An isoleucine on a helix of the periplasmic mercury ion-binding protein from Pseudomonadota marks the middle of this target site. Around it lie two alanines, a proline, several lysines and a loop bearing a tyrosine. The binder is a helical minibinder of 69 residues. Nothing here is measured: every structure and every outcome is a computed prediction.

Target sequence: MKQLFLTTMLAIGVAAAQAAPQTVTLDVPGMTCAACPITVKKAISKVEGVNKVDVSYEKRQAVVTFDDAKATVQKLTQATENAGYPSTVKR

Starting binder: RMLADRFHDELRDKLMRNAGKSRRAKKRIIKDFAKYADRQAAKEAKSEAERADVETFIDFAEELANDLG

Predicted complex (target, then binder):
Amino acid sequence: MKQLFLTTMLAIGVAAAQAAPQTVTLDVPGMTCAACPITVKKAISKVEGVNKVDVSYEKRQAVVTFDDAKATVQKLTQATENAGYPSTVKR
Amino acid sequence: RMLADRFHDELRDKLMRNAGKSRRAKKRIIKDFAKYADRQAAKEAKSEAERADVETFIDFAEELANDLG
């Protein structure tokens, strides 16, 4: 009787990362020029796991939708800071 | 892929060169550039993914133009 190996192998590492989209709003006060949102959007979009970036020039904000298994808010704010546009998380 | 990245850079440079113009003039620049990008993508895009990237750029450009009021 070859009663094998049923399910035990499937228990390995299955409860891993949670791939749920998250949305955060970043305040980006340095976006004071018409070209600034282009730089900010490009910087955020390069972060792995970012799904959507809505940049509001008028509000000086970026609304970012991302996969929290791949990206973190700290990576997002680091990316804007590295591009010359320090940002902070809005509640 | 290369098209959308190039368009981001070109629009940024164009807006920087025209930083002293009125908001209305900059809005026109952005809208005209979006039309240009659409025409170029129709001719140069090599895949559906590249076309989608350009459409995303165009949506962003239109939104920026609207923000300029």

At the start, binder helix 1 sets H8, L11 and R12 against that isoleucine, I38, while its L15 meets target A34 and A35 and its D9 forms a salt bridge with target K42. From helix 3, F60, L64, D67 and L68 cover a surface running from target K41 to Y57. Each trial is compared with the current lead, the best design so far, which is initially the starting binder.

Trial 1 combines R12H and L64N, and the mutant looks like a step backward in the prediction. Binder R12 rests on target I38, and L64 on P37, I38 and Y57, but the variant cannot be placed reliably. A polar asparagine probably suits that nonpolar patch poorly, though this trial cannot separate the edits.

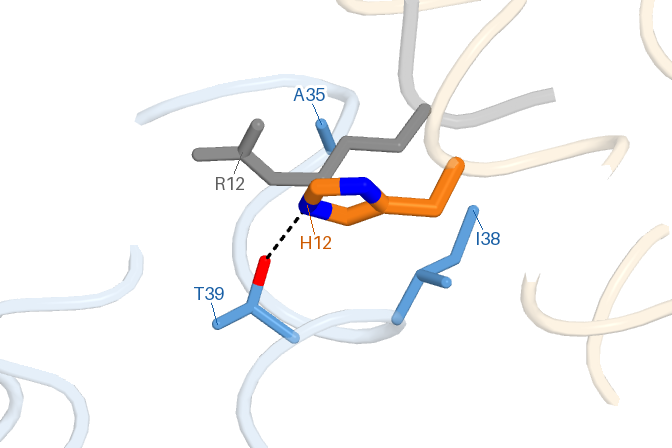
R12H is shown with the old side chain in gray, the new one in orange, and target A35, I38 and T39 in blue. In every panel, a dashed line is a polar contact in that particular model; a bond that most other predictions lack is treated as absent in the text.

In trial 2, L15K on helix 1 is predicted to strongly disfavor binding. The leucine lies against target A34 and A35, and with lysine no trustworthy arrangement emerges. Alanine methyl groups offer a charge nothing to pair with, so the cost may come from pulling lysine out of water.

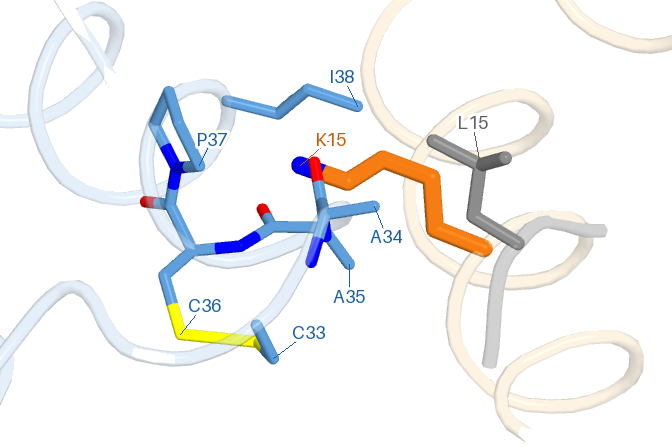
L15K is overlaid on the current lead's pose, beside target A34, A35 and I38.

Trial 3, M16I, is classed as neutral for predicted affinity. Either side chain only grazes target A35, so a change of shape here probably has little to act on.

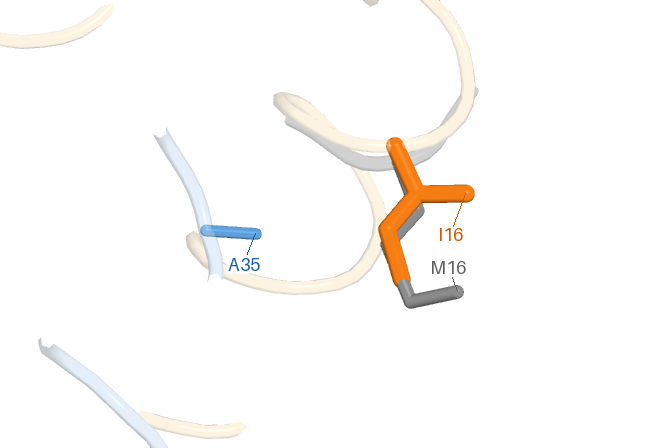
M16I is shown beside target A35.

Trial 4 makes F60L, which comes out as a computed setback. The ring on helix 3 spans target P37, I38 and K41, whereas the leucine variant's placement is uncertain. Leucine is also hydrophobic, which suggests that the ring's breadth or flatness matters too.

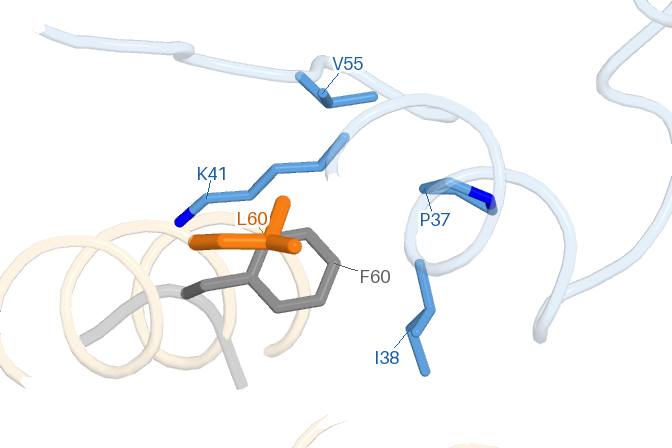
F60L is shown with target P37, I38, K41 and V55.

In trial 5, D5Q is expected to disfavor binding. The aspartate on helix 1 only brushes target K42, and the variant has no dependable pose, so direct contacts do not explain the result. Losing a longer-range attraction to the target's lysines is one possibility.

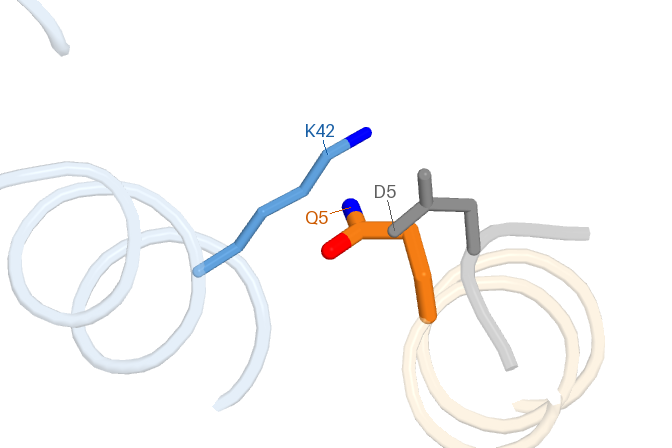
D5Q is shown near target K42.

Trial 6, L15I, rates as affinity-neutral in the model. Isoleucine keeps the contacts with target A34 and A35, and binder H8 picks up one with target K42. Set beside the lysine result, this suggests that nonpolar character matters more than exact branching at position 15.

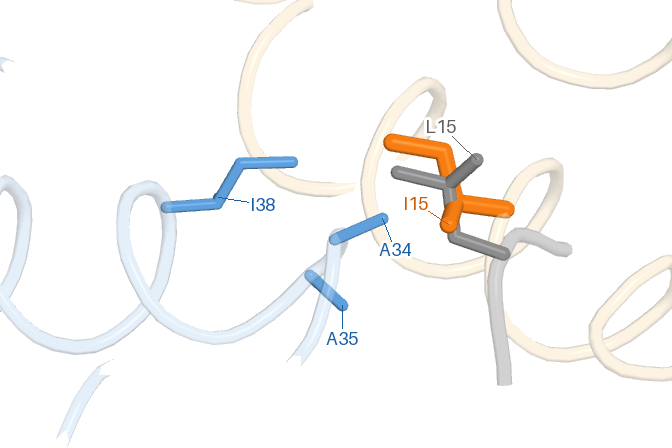
L15I is shown with target A34, A35 and I38.

Trial 7 pairs D5E with L64Y and looks like a loss in the prediction. Binder D5 skims target K42 and L64 nestles among P37, I38 and Y57, while the new residues' contacts are uncertain. Glutamate preserves the charge, making the bulky tyrosine the likelier cause, but the pair alone cannot establish that.

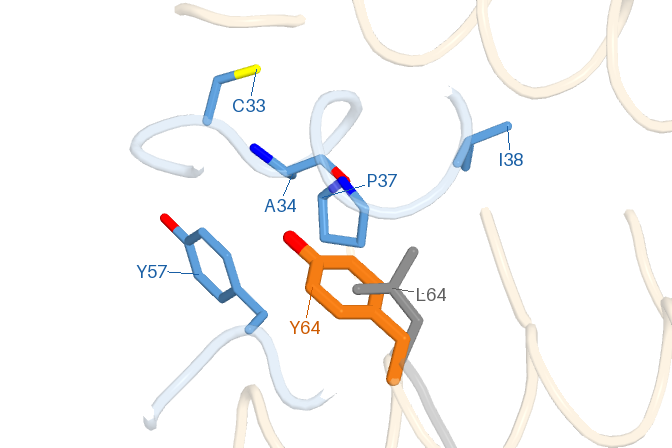
L64Y is overlaid on the current lead's pose, near target A34, P37, I38 and Y57.

In trial 8, F60R is predicted to weigh heavily against binding. The ring that covers target P37, I38 and K41 is gone, and the model finds no convincing complex. Arginine would put a positive charge on nonpolar surface and next to a lysine, plausibly a double penalty.

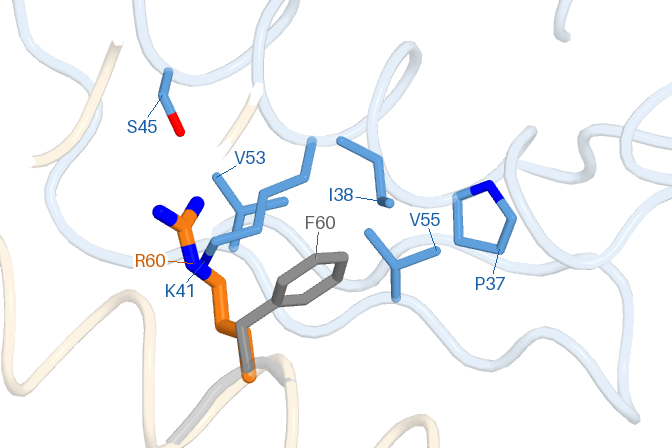
F60R is overlaid on the current lead's pose, near target P37, I38, K41 and V55.

Trial 9, L68M, falls in the neutral class for computed affinity. Near the end of helix 3, methionine touches target A34 and Y57 just as leucine does, so one medium-sized hydrophobic residue seems able to replace another.

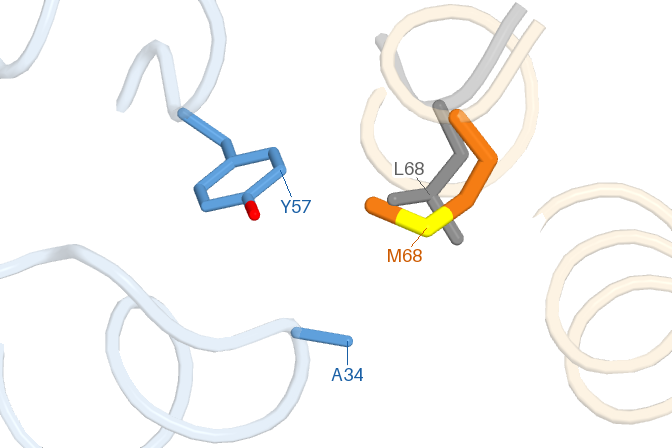
L68M is shown with target A34 and Y57.

Trial 10 makes F60G, a step down in the model. Glycine leaves no side chain to cover target P37, I38 and K41, and the binder's position becomes unclear. Glycine also tends to loosen helices, but lost ring contact is the simplest explanation shared by all three replacements of F60.

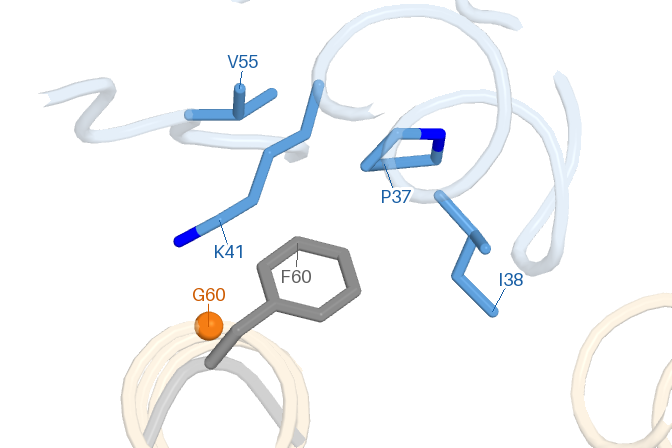
F60G is shown with target P37, I38, K41 and V55.

In trial 11, L64Y alone is predicted to disfavor binding. Leucine's fit against target P37, I38 and Y57 gives way to an unreliable pose, so the tyrosine is harmful even without D5E. Its hydroxyl may be hard to accommodate on this largely nonpolar surface.

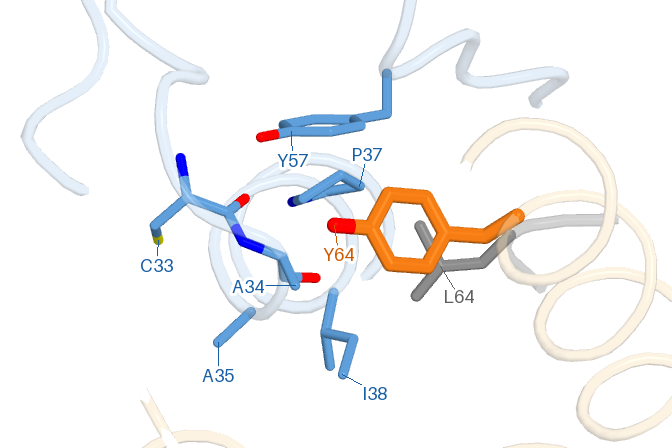
L64Y is overlaid on the current lead's pose, beside target A34, A35, P37, I38 and Y57.

Trial 12, E63D, registers as neutral for modelled affinity. Both acids sit close to target D54, so shortening the binder side chain leaves the like charges together. The starting binder remains the current lead.

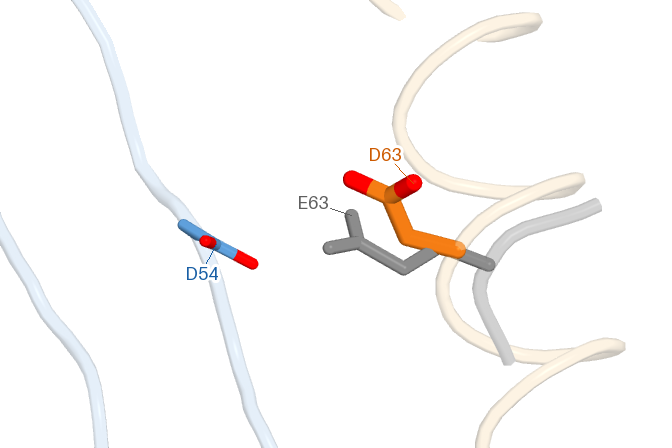
E63D is shown near target D54.

Trial 13 makes D67E, and the prediction looks like an improvement. The aspartate touches target Y57 and hydrogen-bonds to its backbone. Glutamate keeps both interactions, lies against target S56 and E58, and adds hydrogen bonds to S56 and the backbone of E58. One extra methylene apparently gives the reach to engage this stretch, even though the negative charge of E58 stays close. D67E joins the current lead.

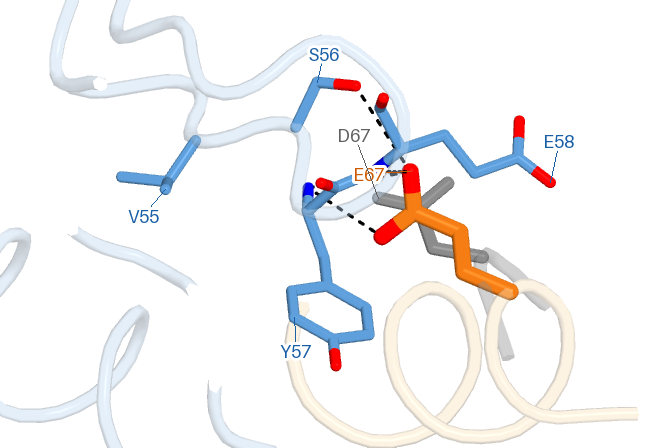
D67E is shown with target V55, S56, Y57 and E58.

In trial 14, L68I has a neutral influence on predicted binding. Isoleucine meets target A34 and Y57, as leucine and methionine do, which reinforces the impression of a tolerant hydrophobic position. The current lead keeps L68.

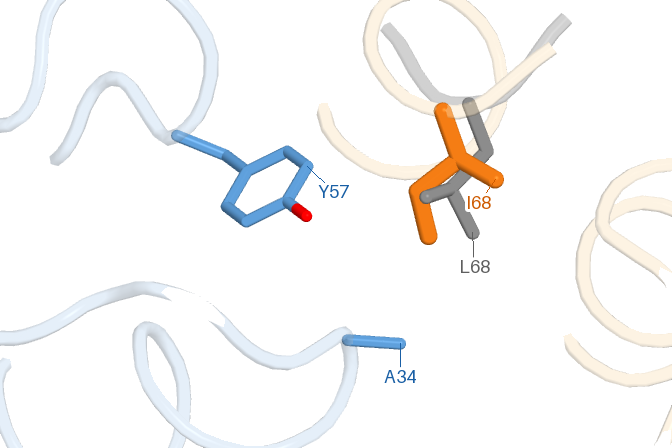
L68I is shown with target A34 and Y57.

Trial 15, H8Y, is classed as strongly affinity-enhancing in the model. Histidine contacts only target I38, while tyrosine also lies against K41 and K42. A lysine has a long hydrocarbon stem beneath its charge, and the larger ring probably gains by covering those stems together with the isoleucine. H8Y is carried forward.

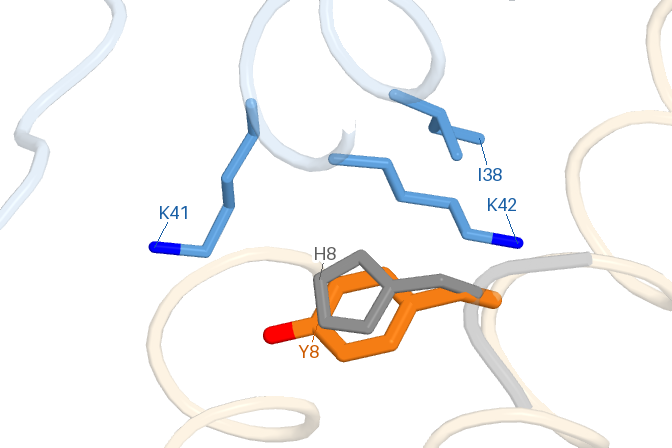
H8Y is shown with target I38, K41 and K42.

Trial 16 makes T56D on binder helix 3, a predicted step forward. Threonine has no lasting contact with the target, whereas aspartate forms a salt bridge with K41. Elsewhere, binder D5 gains a salt bridge with target K46, and binder L15 loses touch with target A34. Better charge pairing with the lysines is the likely benefit, and the current lead takes on T56D.

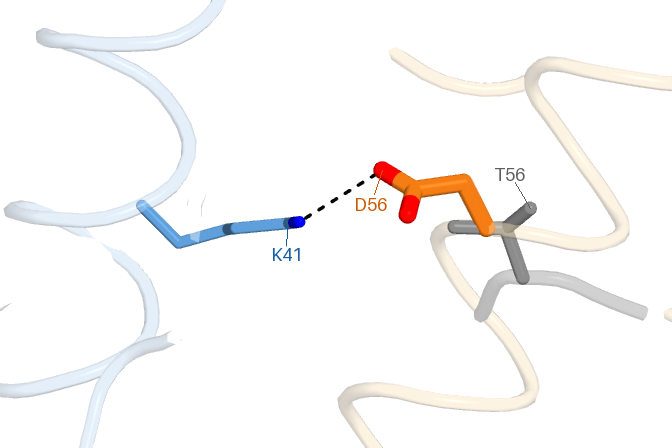
T56D is shown beside target K41.

In trial 17, R1S and L64F together are expected to favor binding. Binder position 1 lies in a loop and makes no persistent target contact as either residue. L64 by now touches only target P37 and Y57, and phenylalanine adds A34 and I38. Binder Y8 also gains a hydrogen bond to target K41 and L15 reaches target I38, while binder L68 lets go of A34.

The contacts point toward L64F, although neither edit is tested alone. The contrast with L64Y, made in an earlier background, suggests that a ring fits here if it lacks the hydroxyl. Both edits enter the current lead.

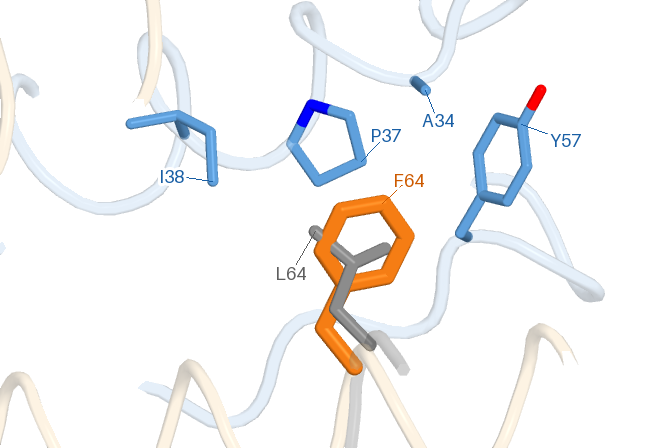
L64F is shown with target A34, P37, I38 and Y57.

Trial 18, Y8Q with F64M, rates as sharply reducing predicted affinity. Glutamine only skims target I38 and K42, giving up the tyrosine's packing and its hydrogen bond to K41. Methionine retains just I38 from the patch that phenylalanine covers. Binder D5 also loses target K42 and K46, and L15 loses I38, although F60 gains target V55. Removing both rings seems to loosen the wider interface, with each edit's share unknown. Y8 and F64 stay.

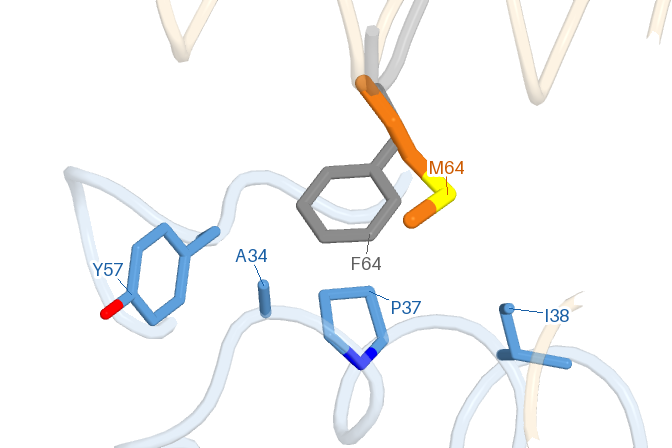
F64M is shown with target A34, P37, I38 and Y57.

Trial 19 makes R12H alone, and honestly, the prediction looks like a wash. Histidine keeps arginine's contact with target I38 and adds A35, which binder M16 now touches too, so extra contacts need not mean a better design. The result hints that L64N was the trouble in trial 1, though the background has since changed. R12 is retained.

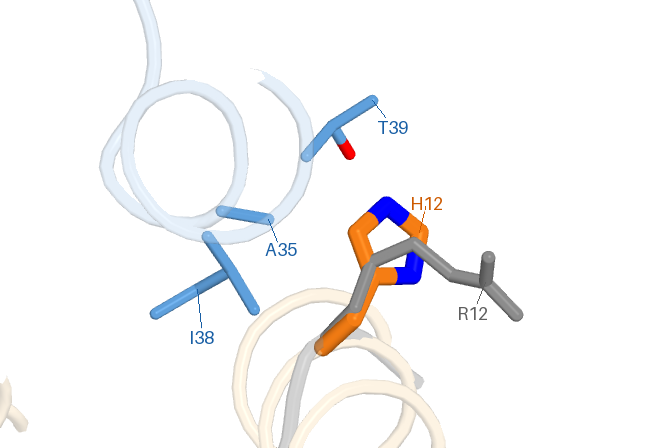
R12H is shown with target A35, I38 and T39.

The best design overall is the current lead from trial 17, which carries R1S, H8Y, T56D, L64F and D67E. It ranks far above the start, and its interface is predicted with confidence.

Final binder: SMLADRFYDELRDKLMRNAGKSRRAKKRIIKDFAKYADRQAAKEAKSEAERADVEDFIDFAEEFANELG

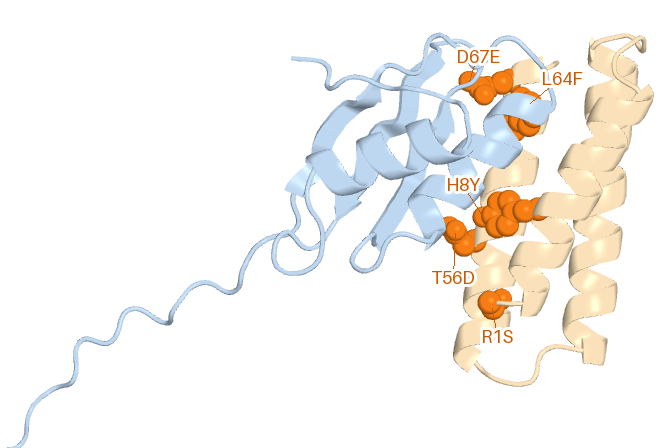
The whole final complex is shown with the target in pale blue, the binder in pale orange, and side chains that differ from the start as orange spheres.

Against this target, the predictions favor a hydrophobic, aromatic center built around target P37 and I38. Binder F60 and F64 cover that pair, and Y8 extends from I38 across target K41 and K42. Binder L11, R12 and L15 complete the ring of contacts around I38. Positions 15 and 68 suit medium-sized nonpolar side chains, with leucine or isoleucine at either and methionine also tolerated at 68.

Around that center, the predictions favor acids that can reach a partner: binder D5, D9 and D56 pair with target K46, K42 and K41 respectively, and binder E67 hydrogen-bonds along target S56 to E58. Conservative edits at binder positions 16 and 63 make little difference. The changes predicted to be worth avoiding are a positive charge at 15 or 60, a smaller side chain at 60, tyrosine and possibly asparagine at 64, a neutral amide in place of the acid at 5, and the joint loss of the rings at 8 and 64.